Biochemist: The target is restriction endonuclease subunit S.

Target sequence: MGSKWKRVIVADVCTSIVDCVNKTAPVVEYPTDYKMIRTPNIRAGKVTLDGCRYVEKEVYETWTRRSKPQKGDVLLTREAPLGEVGIITTDENIFLGQRIMQYRADKNKIDPYFLLYSFLSPDLQQQFSMHEGSGSVVSHIRVGDCSKFEINITPLDLL

Starting binder: NMMDEFEEIMFEATEAILAGKPKKALRIIRRDMKAAYKRAAKKAKSKKERKKLKKLYKQYREFYLKAARRMMKLRGLSGGDDDDDDDDDDLD

Structure prediction before any mutation:
């Protein structure tokens, strides 16, 4: 029977891969229902709200115009630090601060936890770390490279 | 179907890891994935379909157990001892 794992580009198994708005959000110093996730909130598989920033509703709607982060989305930090990964498990209204990529698994092909655990694997972590020596002044993963990472999947006729 | 059940199982197992309960997470993966596979195998309409389901179950079980242990290690948890891997799947 041999191995049935298949090497694919991550873009082929996601319905969307979205970068943050590349602009500083106007935050407020008081709690609201609208929370900005920053790179320190993404660590070792978890997306936390500890130390998140807050915005007014209108800012939230603007920053989520392209995509609204939701349960099951996998977040990748592109820098500061490069390569941290977490899955959204909250129903809170969150949006991405700068330097974060959002991956949404295509459930017809893989589930979100498969995607999370693939990104935590040594294979993907090695692919992310290859950008630390990319020749830029600050090591980072370019937005255009975020769709090109390779993952191993099992092709499932039953999905 | 079996793969929808695996997603729910991994949601619960991941919540257990995030709650600092690594033994619970491994137990969920081992026991609930096997139960989901057995339910799907009973509904299989042919030997060919049953073989596909068994292969998928074994591949996903192996992947998720290894991945969960790595997540536990990255989070500084140690409760997923190797002794828990000794489930025989030779049950017919």
């Amino acid at each position: 029977m041999g191995s049935k794992w298949k090497r694919v580009i991550v873009a082929d198994v996601c319905t969307s891969i979205v970068d943050c708005v590349n602009k500083t959000a106007p935050v407020v110093e008081y709690p609201t229902d609208y929370k900005m996730i920053r790179t320190p909130n993404i660590r070792a598989g978890k997306v936390t709200l500890d130390g998140c920033r807050y915005v007014e509703k209108e800012v939230y709607e603007t920053w989520t115009r392209r995509s609204k982060p939701q349960k099951g989305d996998v977040l990748l930090t592109r820098e500061a630090p490069l390569g941290e990964v977490g899955i959204i498990t909250t129903d809170e209204n969150i949006f991405l601060g700068q330097r974060i990529m959002q991956y949404r698994a295509d459930k017809n092909k893989i589930d979100p936890y498969f995607l999370l655990y693939s990104f935590l694997s040594p294979d993907l972590q090695q692919q992310f770390s290859m950008h630390e020596g990319s020749g830029s002044v600050v090591s980072h993963i370019r937005v255009g490279d975020c769709s090109k990472f390779e993952i191993n999947i099992t092709p499932l006729d039953l999905l | 179907n079996m793969m929808d059940e695996f997603e729910e199982i991994m949601f619960e197992a991941t919540e257990a890891i995030l709650a600092g309960k690594p033994k619970k997470a491994l137990r969920i993966i081992r026991r609930d994935m096997k139960a989901a596979y057995k339910r799907a195998a009973k509904k299989a309409k042919s030997k060919k379909e049953r073989k596909k389901l068994k292969k998928l179950y074994k591949q996903y079980r192996e992947f998720y157990l290894k991945a969960a242990r790595r997540m536990m290690k990255l989070r500084g948890l140690s409760g997923g001892d190797d002794d828990d891997d000794d489930d025989d799947d030779d049950l017919d």

The structures and binding effects here, however plausible, are computed rather than measured.

What does F11Y+L18M+L53A do? In the binder's first helix, F11 rests against the target's Y113 and L18 against its K46, while L53, in the third helix, has no lasting contact.

Structural biologist: It brings a large predicted loss, with no reliable docking arrangement. Any of the three substitutions could be responsible, and the starting design remains the current lead.

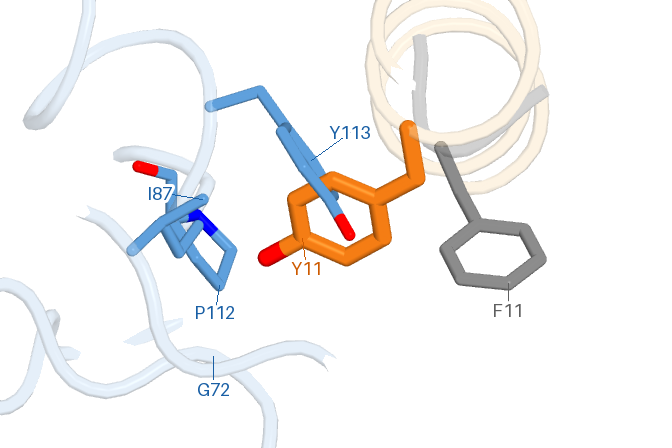
F11Y near the target's G72, I87, P112 and Y113, with the old side chain gray, the new one orange and target residues blue. These views use one predicted model apiece and draw its polar contacts as dashes; the discussion ignores those that don't recur across predictions.

Biochemist: And F11M+E15D+R70I? Besides F11, this changes E15, which grazes the target's T89, and third-helix R70, which hydrogen-bonds to the target's L120 backbone and lies against S121 and P122.

Structural biologist: Predicted affinity is far lower, and the binder finds no convincing placement. Isoleucine cannot make arginine's side-chain hydrogen bond, which may contribute.

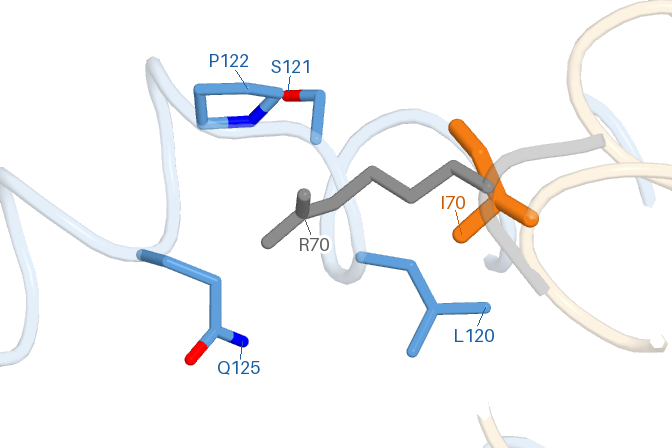
R70I beside the target's L120, S121, P122 and Q125.

Biochemist: What about L53P+K55Y+Y60T, all in the third helix? L53 has no regular partner, K55 brushes the target's M1 and G2, and Y60 meets its F114 and T154.

Structural biologist: This mutant is predicted to destabilize the complex severely, leaving its geometry uncertain. Proline may disrupt the helix, though its effect isn't isolated.

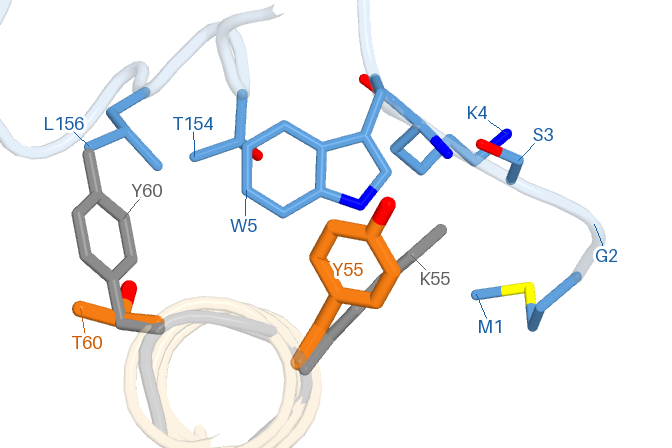
K55Y and Y60T near the target's M1, G2, W5 and T154.

Biochemist: How does E7Q+K52R+Y64L fare? E7 forms a salt bridge with the target's K107, K52 skims its D157, and Y64 hydrogen-bonds to its D111 and F114 backbone.

Structural biologist: It is predicted to impair binding greatly, and no dependable complex emerges. Removing both a charge and a hydroxyl plausibly costs polar anchors.

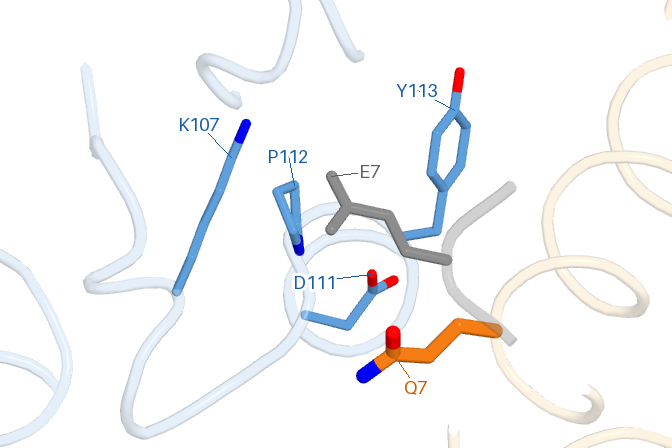
E7Q with the target's K107, D111, P112 and Y113.

Biochemist: What happens with L18F alone? The leucine touches only the target's K46.

Structural biologist: There is a large predicted gain, making this the current lead. F18 reaches the target's G45 and I87 as well as K46, and the binder's R75 gains a hydrogen bond to the target's A44 backbone, although R70 loses its bond. The broader ring probably covers this patch more fully.

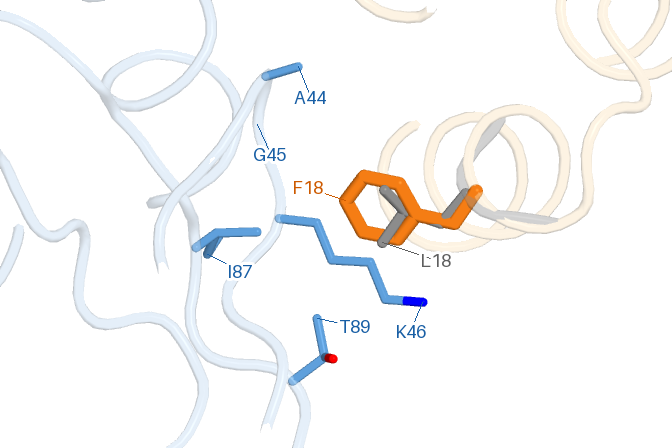
L18F among the target's A44, G45, K46, I87 and T89.

Biochemist: On that background, what about F11L+R70I+M71I? F11 contacts the target's Y113, R70 its S121 and P122, and M71 its A44, Y117 and L120.

Structural biologist: The combination is predicted to be very harmful. L11 keeps the target's Y113, but I70 loses S121 and I71 loses A44. The shorter, branched side chains may lack the reach.

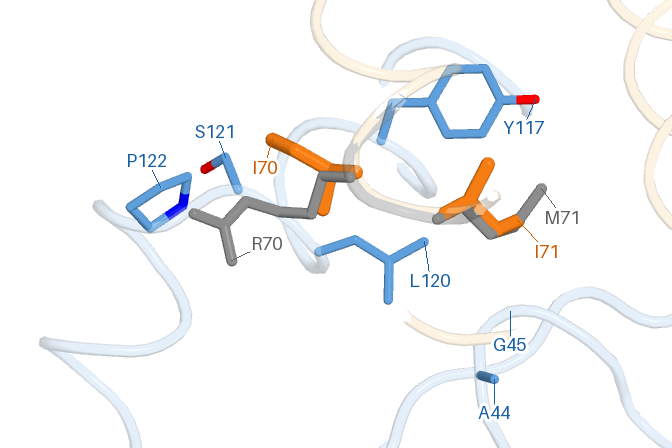
M71I and R70I near the target's A44, Y117, L120, S121 and P122.

Biochemist: And M10F+Q59I+F63V? M10 lies against the target's Y113 and Y117, Q59 hydrogen-bonds to its K4 backbone and T154, and F63 meets its W5, F114 and Y117.

Structural biologist: The predicted loss is large, with no trustworthy placement. Isoleucine and valine both branch close to the backbone, which might unsettle the third helix.

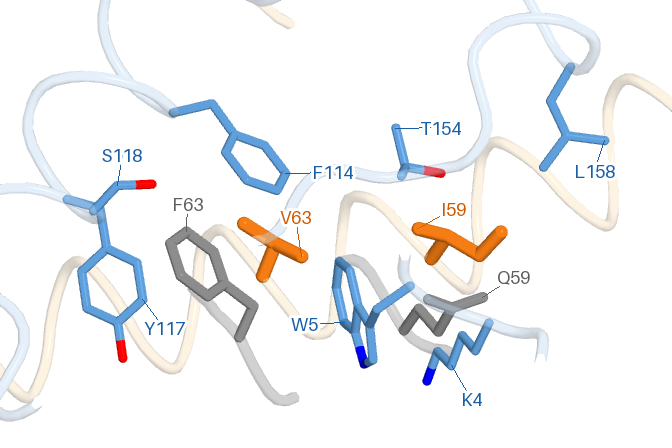
F63V and Q59I near the target's K4, W5, F114, Y117 and T154.

Biochemist: What of N1S+F6L+Q59A? Neither N1, at the binder's tip, nor first-helix F6 has a stable partner, while Q59 makes those two hydrogen bonds.

Structural biologist: It is predicted to improve binding and becomes the current lead. S1 stays free, L6 grazes the target's D111, and A59 keeps contact with its W5. The glutamine's hydrogen bonds appear dispensable, but the contacts don't explain the gain.

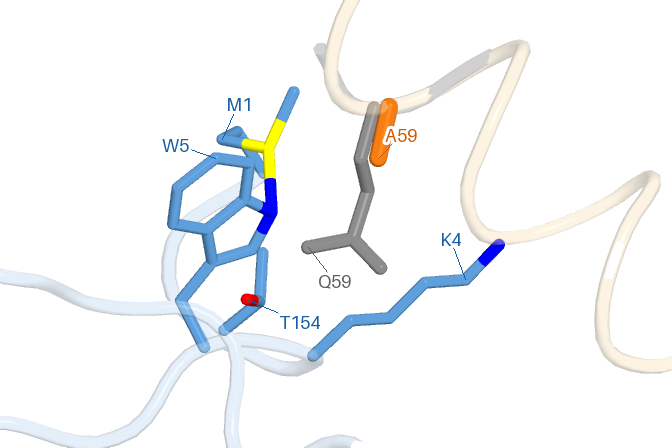
Q59A beside the target's M1, K4, W5 and T154.

Biochemist: How about M3R+Y60K+F63L? M3 touches the target's I110 and L159, Y60 touches its F114 and hydrogen-bonds to T154, and F63 sits against its W5, F114 and Y117.

Structural biologist: Predicted affinity is higher, so this is now the current lead. The binder repositions: R3 and K60 hydrogen-bond to the target's L159 backbone, K60 forms a salt bridge with its D111, and L63 nestles against its D111, Y113 and F114. The binder's E8 also pairs with the target's K71. Better charge matching may help, though the three substitutions share the credit.

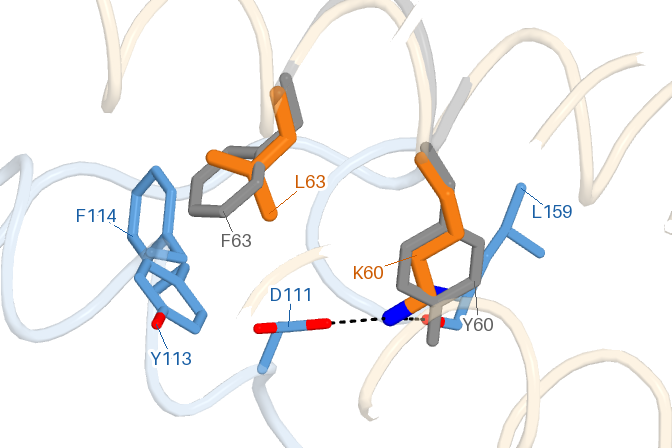
F63L and Y60K with the target's D111, Y113, F114 and L159.

Biochemist: What does M71S do? In this arrangement, the methionine contacts the target's G45 and L116.

Structural biologist: It is predicted to destabilize the complex substantially. S71 only skims the target's A44, and the binder's K66 and A67 lose the target's Y117. A long nonpolar side chain seems to seat this end of the helix.

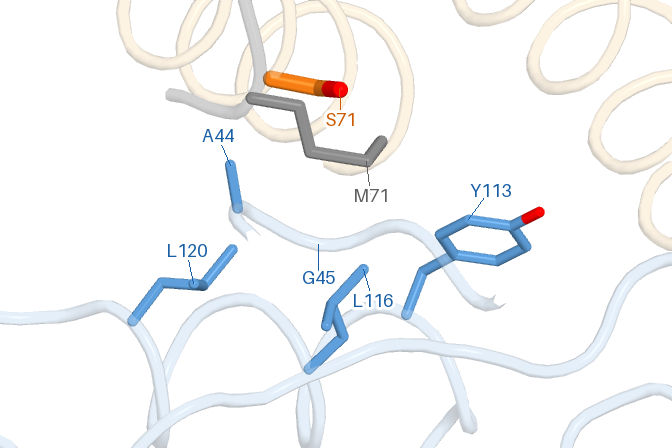
M71S near the target's A44, G45, Y113, L116 and L120.

Biochemist: And L56F? That third-helix leucine leans on the target's L159.

Structural biologist: Predicted affinity falls sharply. F56 meets the target's L156 instead, the binder moves, and E8 loses its salt bridge to the target's K71. The ring may be too bulky for the current lead's arrangement.

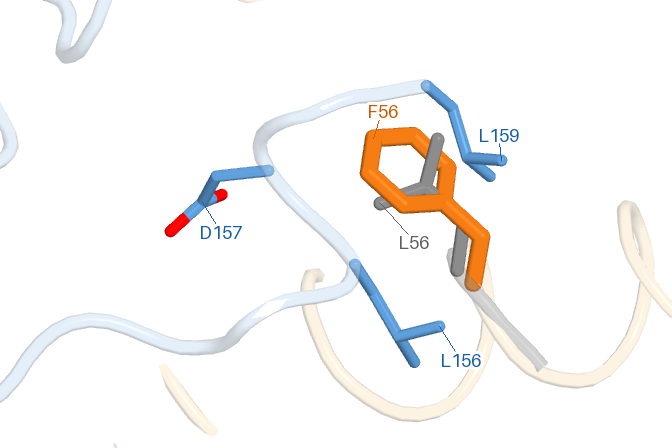
L56F beside the target's L156, D157 and L159.

Biochemist: What about K60E? The lysine pairs with the target's D111 and hydrogen-bonds to its L159 backbone.

Structural biologist: Reversing the charge gives a large predicted loss. The binder slides, with E60 contacting the target's F114 and hydrogen-bonding to its T154, as tyrosine did. Repulsion from the target's D111 is a likely cause.

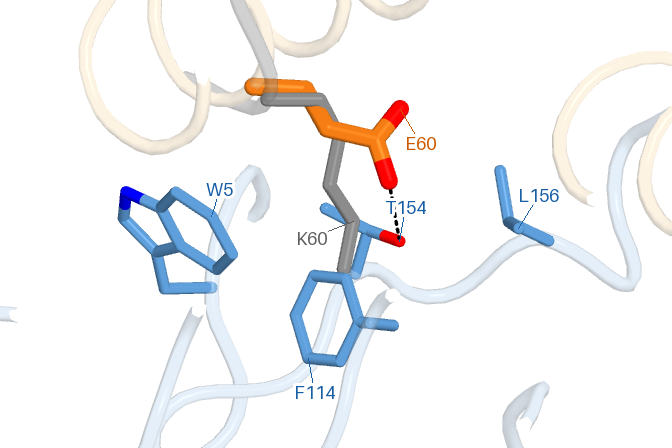
K60E near the target's W5, F114, T154 and L156.

Biochemist: How does E8P turn out? E8 supplies the first helix's salt bridge to the target's K71.

Structural biologist: It is predicted to impair binding severely. P8 has no lasting partner, the binder shifts, and F11 leaves the target's K71 and G72. The missing charge and proline's distortion of the helix could both matter.

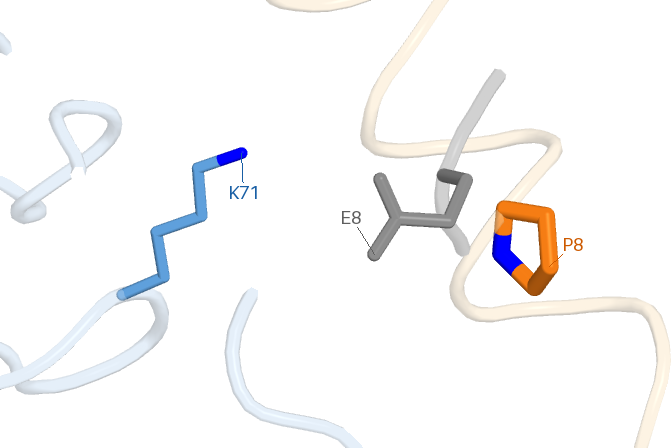
E8P and the target's K71.

Biochemist: And T14G+L63V+R70L? T14 touches the target's T89 and hydrogen-bonds to its Y113, and L63 meets its D111, Y113 and F114. R70 now bonds to the target's Y117 backbone and touches L120 and S121.

Structural biologist: Together they are predicted to be very harmful. G14 hardly reaches the target's Y113, V63 retains only its F114, and L70 makes no hydrogen bond. Thinner coverage around that tyrosine probably contributes.

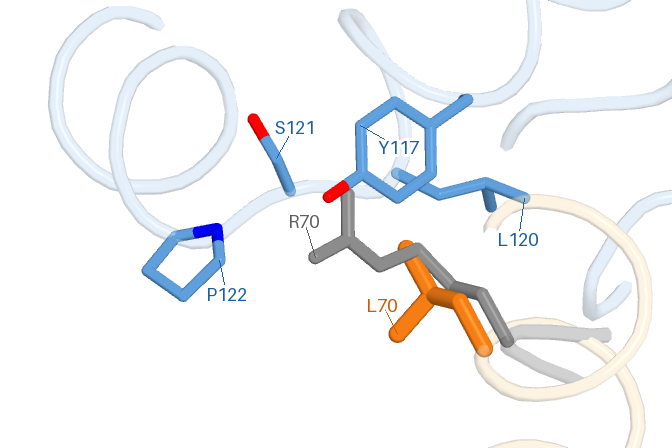
R70L beside the target's Y117, L120, S121 and P122.

Biochemist: What about E7Q+E8Q+K66N? The glutamates pair with the target's K107 and K71, and K66 lies along its Y117.

Structural biologist: Predicted affinity is much lower. The binder settles differently, with Q7 against the target's D111 and neither Q8 nor N66 engaged. Neutral amides cannot replace the salt bridges, which may have held the first helix in register.

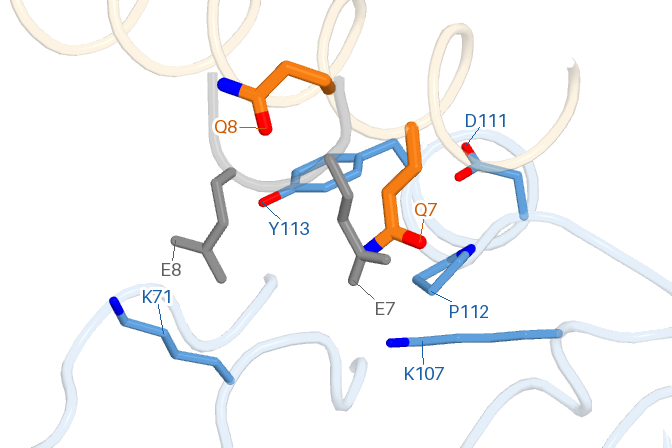
E7Q and E8Q near the target's K71, K107, D111, P112 and Y113.

Biochemist: What follows from M10Q+L56F+L63Q? M10 and L63 both touch the target's Y113, and L56 touches its L159.

Structural biologist: A large predicted loss, without a credible docked structure. Polar glutamines may suit this aromatic patch poorly, but L56F alone is already predicted to be harmful.

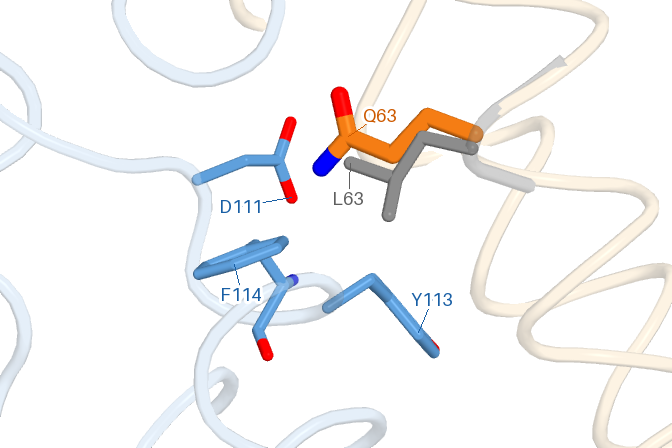
L63Q with the target's D111, Y113 and F114.

Biochemist: And M10F+A59S+M71I? M10 contacts the target's Y113, A59 brushes its L156, and M71 spans its G45 and L116.

Structural biologist: This mutant is predicted to destabilize the complex markedly. F10 keeps the target's Y113 and S59 hydrogen-bonds to its L156 backbone, but I71 loses G45. The binder's T14 and E15 also leave the target's T89, so the added bond apparently cannot offset looser packing.

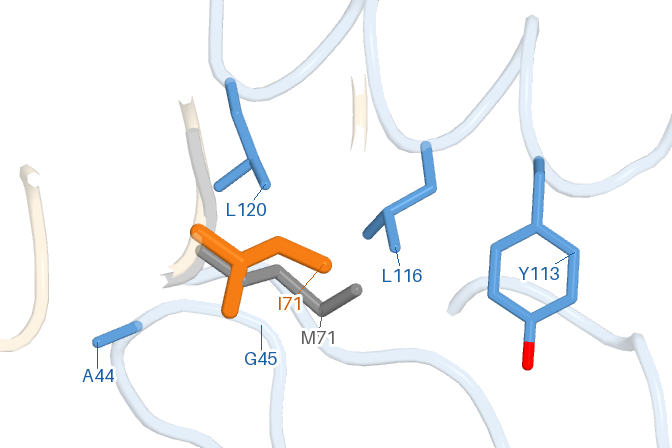
M71I near the target's A44, G45, Y113, L116 and L120.

Biochemist: How about E7S+T14Y+R70W? E7 pairs with the target's K107, T14 hydrogen-bonds to its Y113, and R70 to its Y117 backbone.

Structural biologist: It is predicted to impair binding greatly. Y14 hydrogen-bonds to the target's G45 and K46 backbone and W70 extends to its P122, but all three original polar links disappear. The binder's L63 and A67 lose the target's Y113, perhaps because the larger rings crowd the interface.

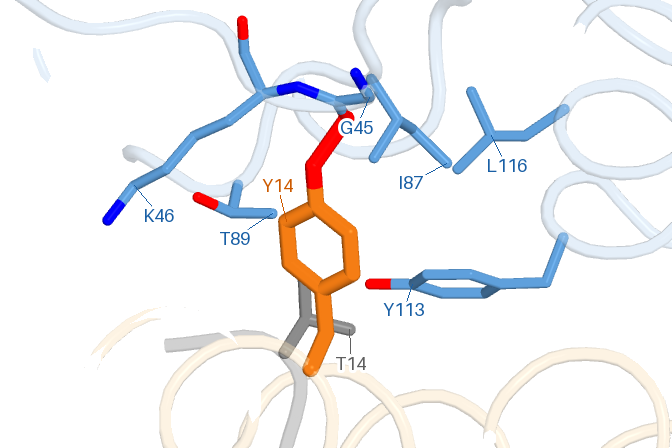
T14Y among the target's G45, K46, I87, T89, Y113 and L116.

Biochemist: Which design comes out best overall?

Structural biologist: The one carrying N1S+M3R+F6L+L18F+Q59A+Y60K+F63L, with a confidently modelled interface and a large predicted gain over the start.

Final binder: SMRDELEEIMFEATEAIFAGKPKKALRIIRRDMKAAYKRAAKKAKSKKERKKLKKLYKAKRELYLKAARRMMKLRGLSGGDDDDDDDDDDLD

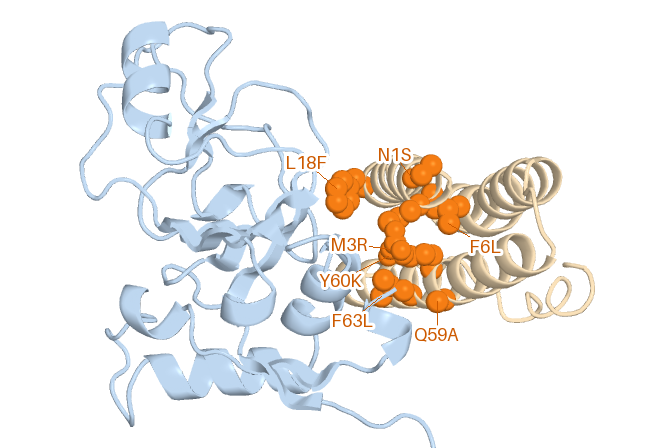
The final complex, with the target pale blue, the binder pale orange and the substituted side chains as orange spheres.

Biochemist: So what does this target want from a binder?

Structural biologist: The predictions favor two helices enclosing the target's Y113, using the binder's M10, F11, T14, L63, Y64 and A67. Single substitutions support an aromatic ring at binder position 18 against the target's G45 and K46, a long nonpolar chain at 71 against its G45 and L116, and leucine over phenylalanine at 56.

Around that core, they favor lysine at binder position 60 facing the target's D111, and glutamates at 7 and 8 facing its K107 and K71. Arginines at 3 and 70 reach the target's backbone, though their value, like that of most core residues, is inferred only from combined changes.

They disfavor proline within these helices, negative charge at 60, shorter side chains at 71, and extra bulk that adds local contacts while displacing the rest of the interface.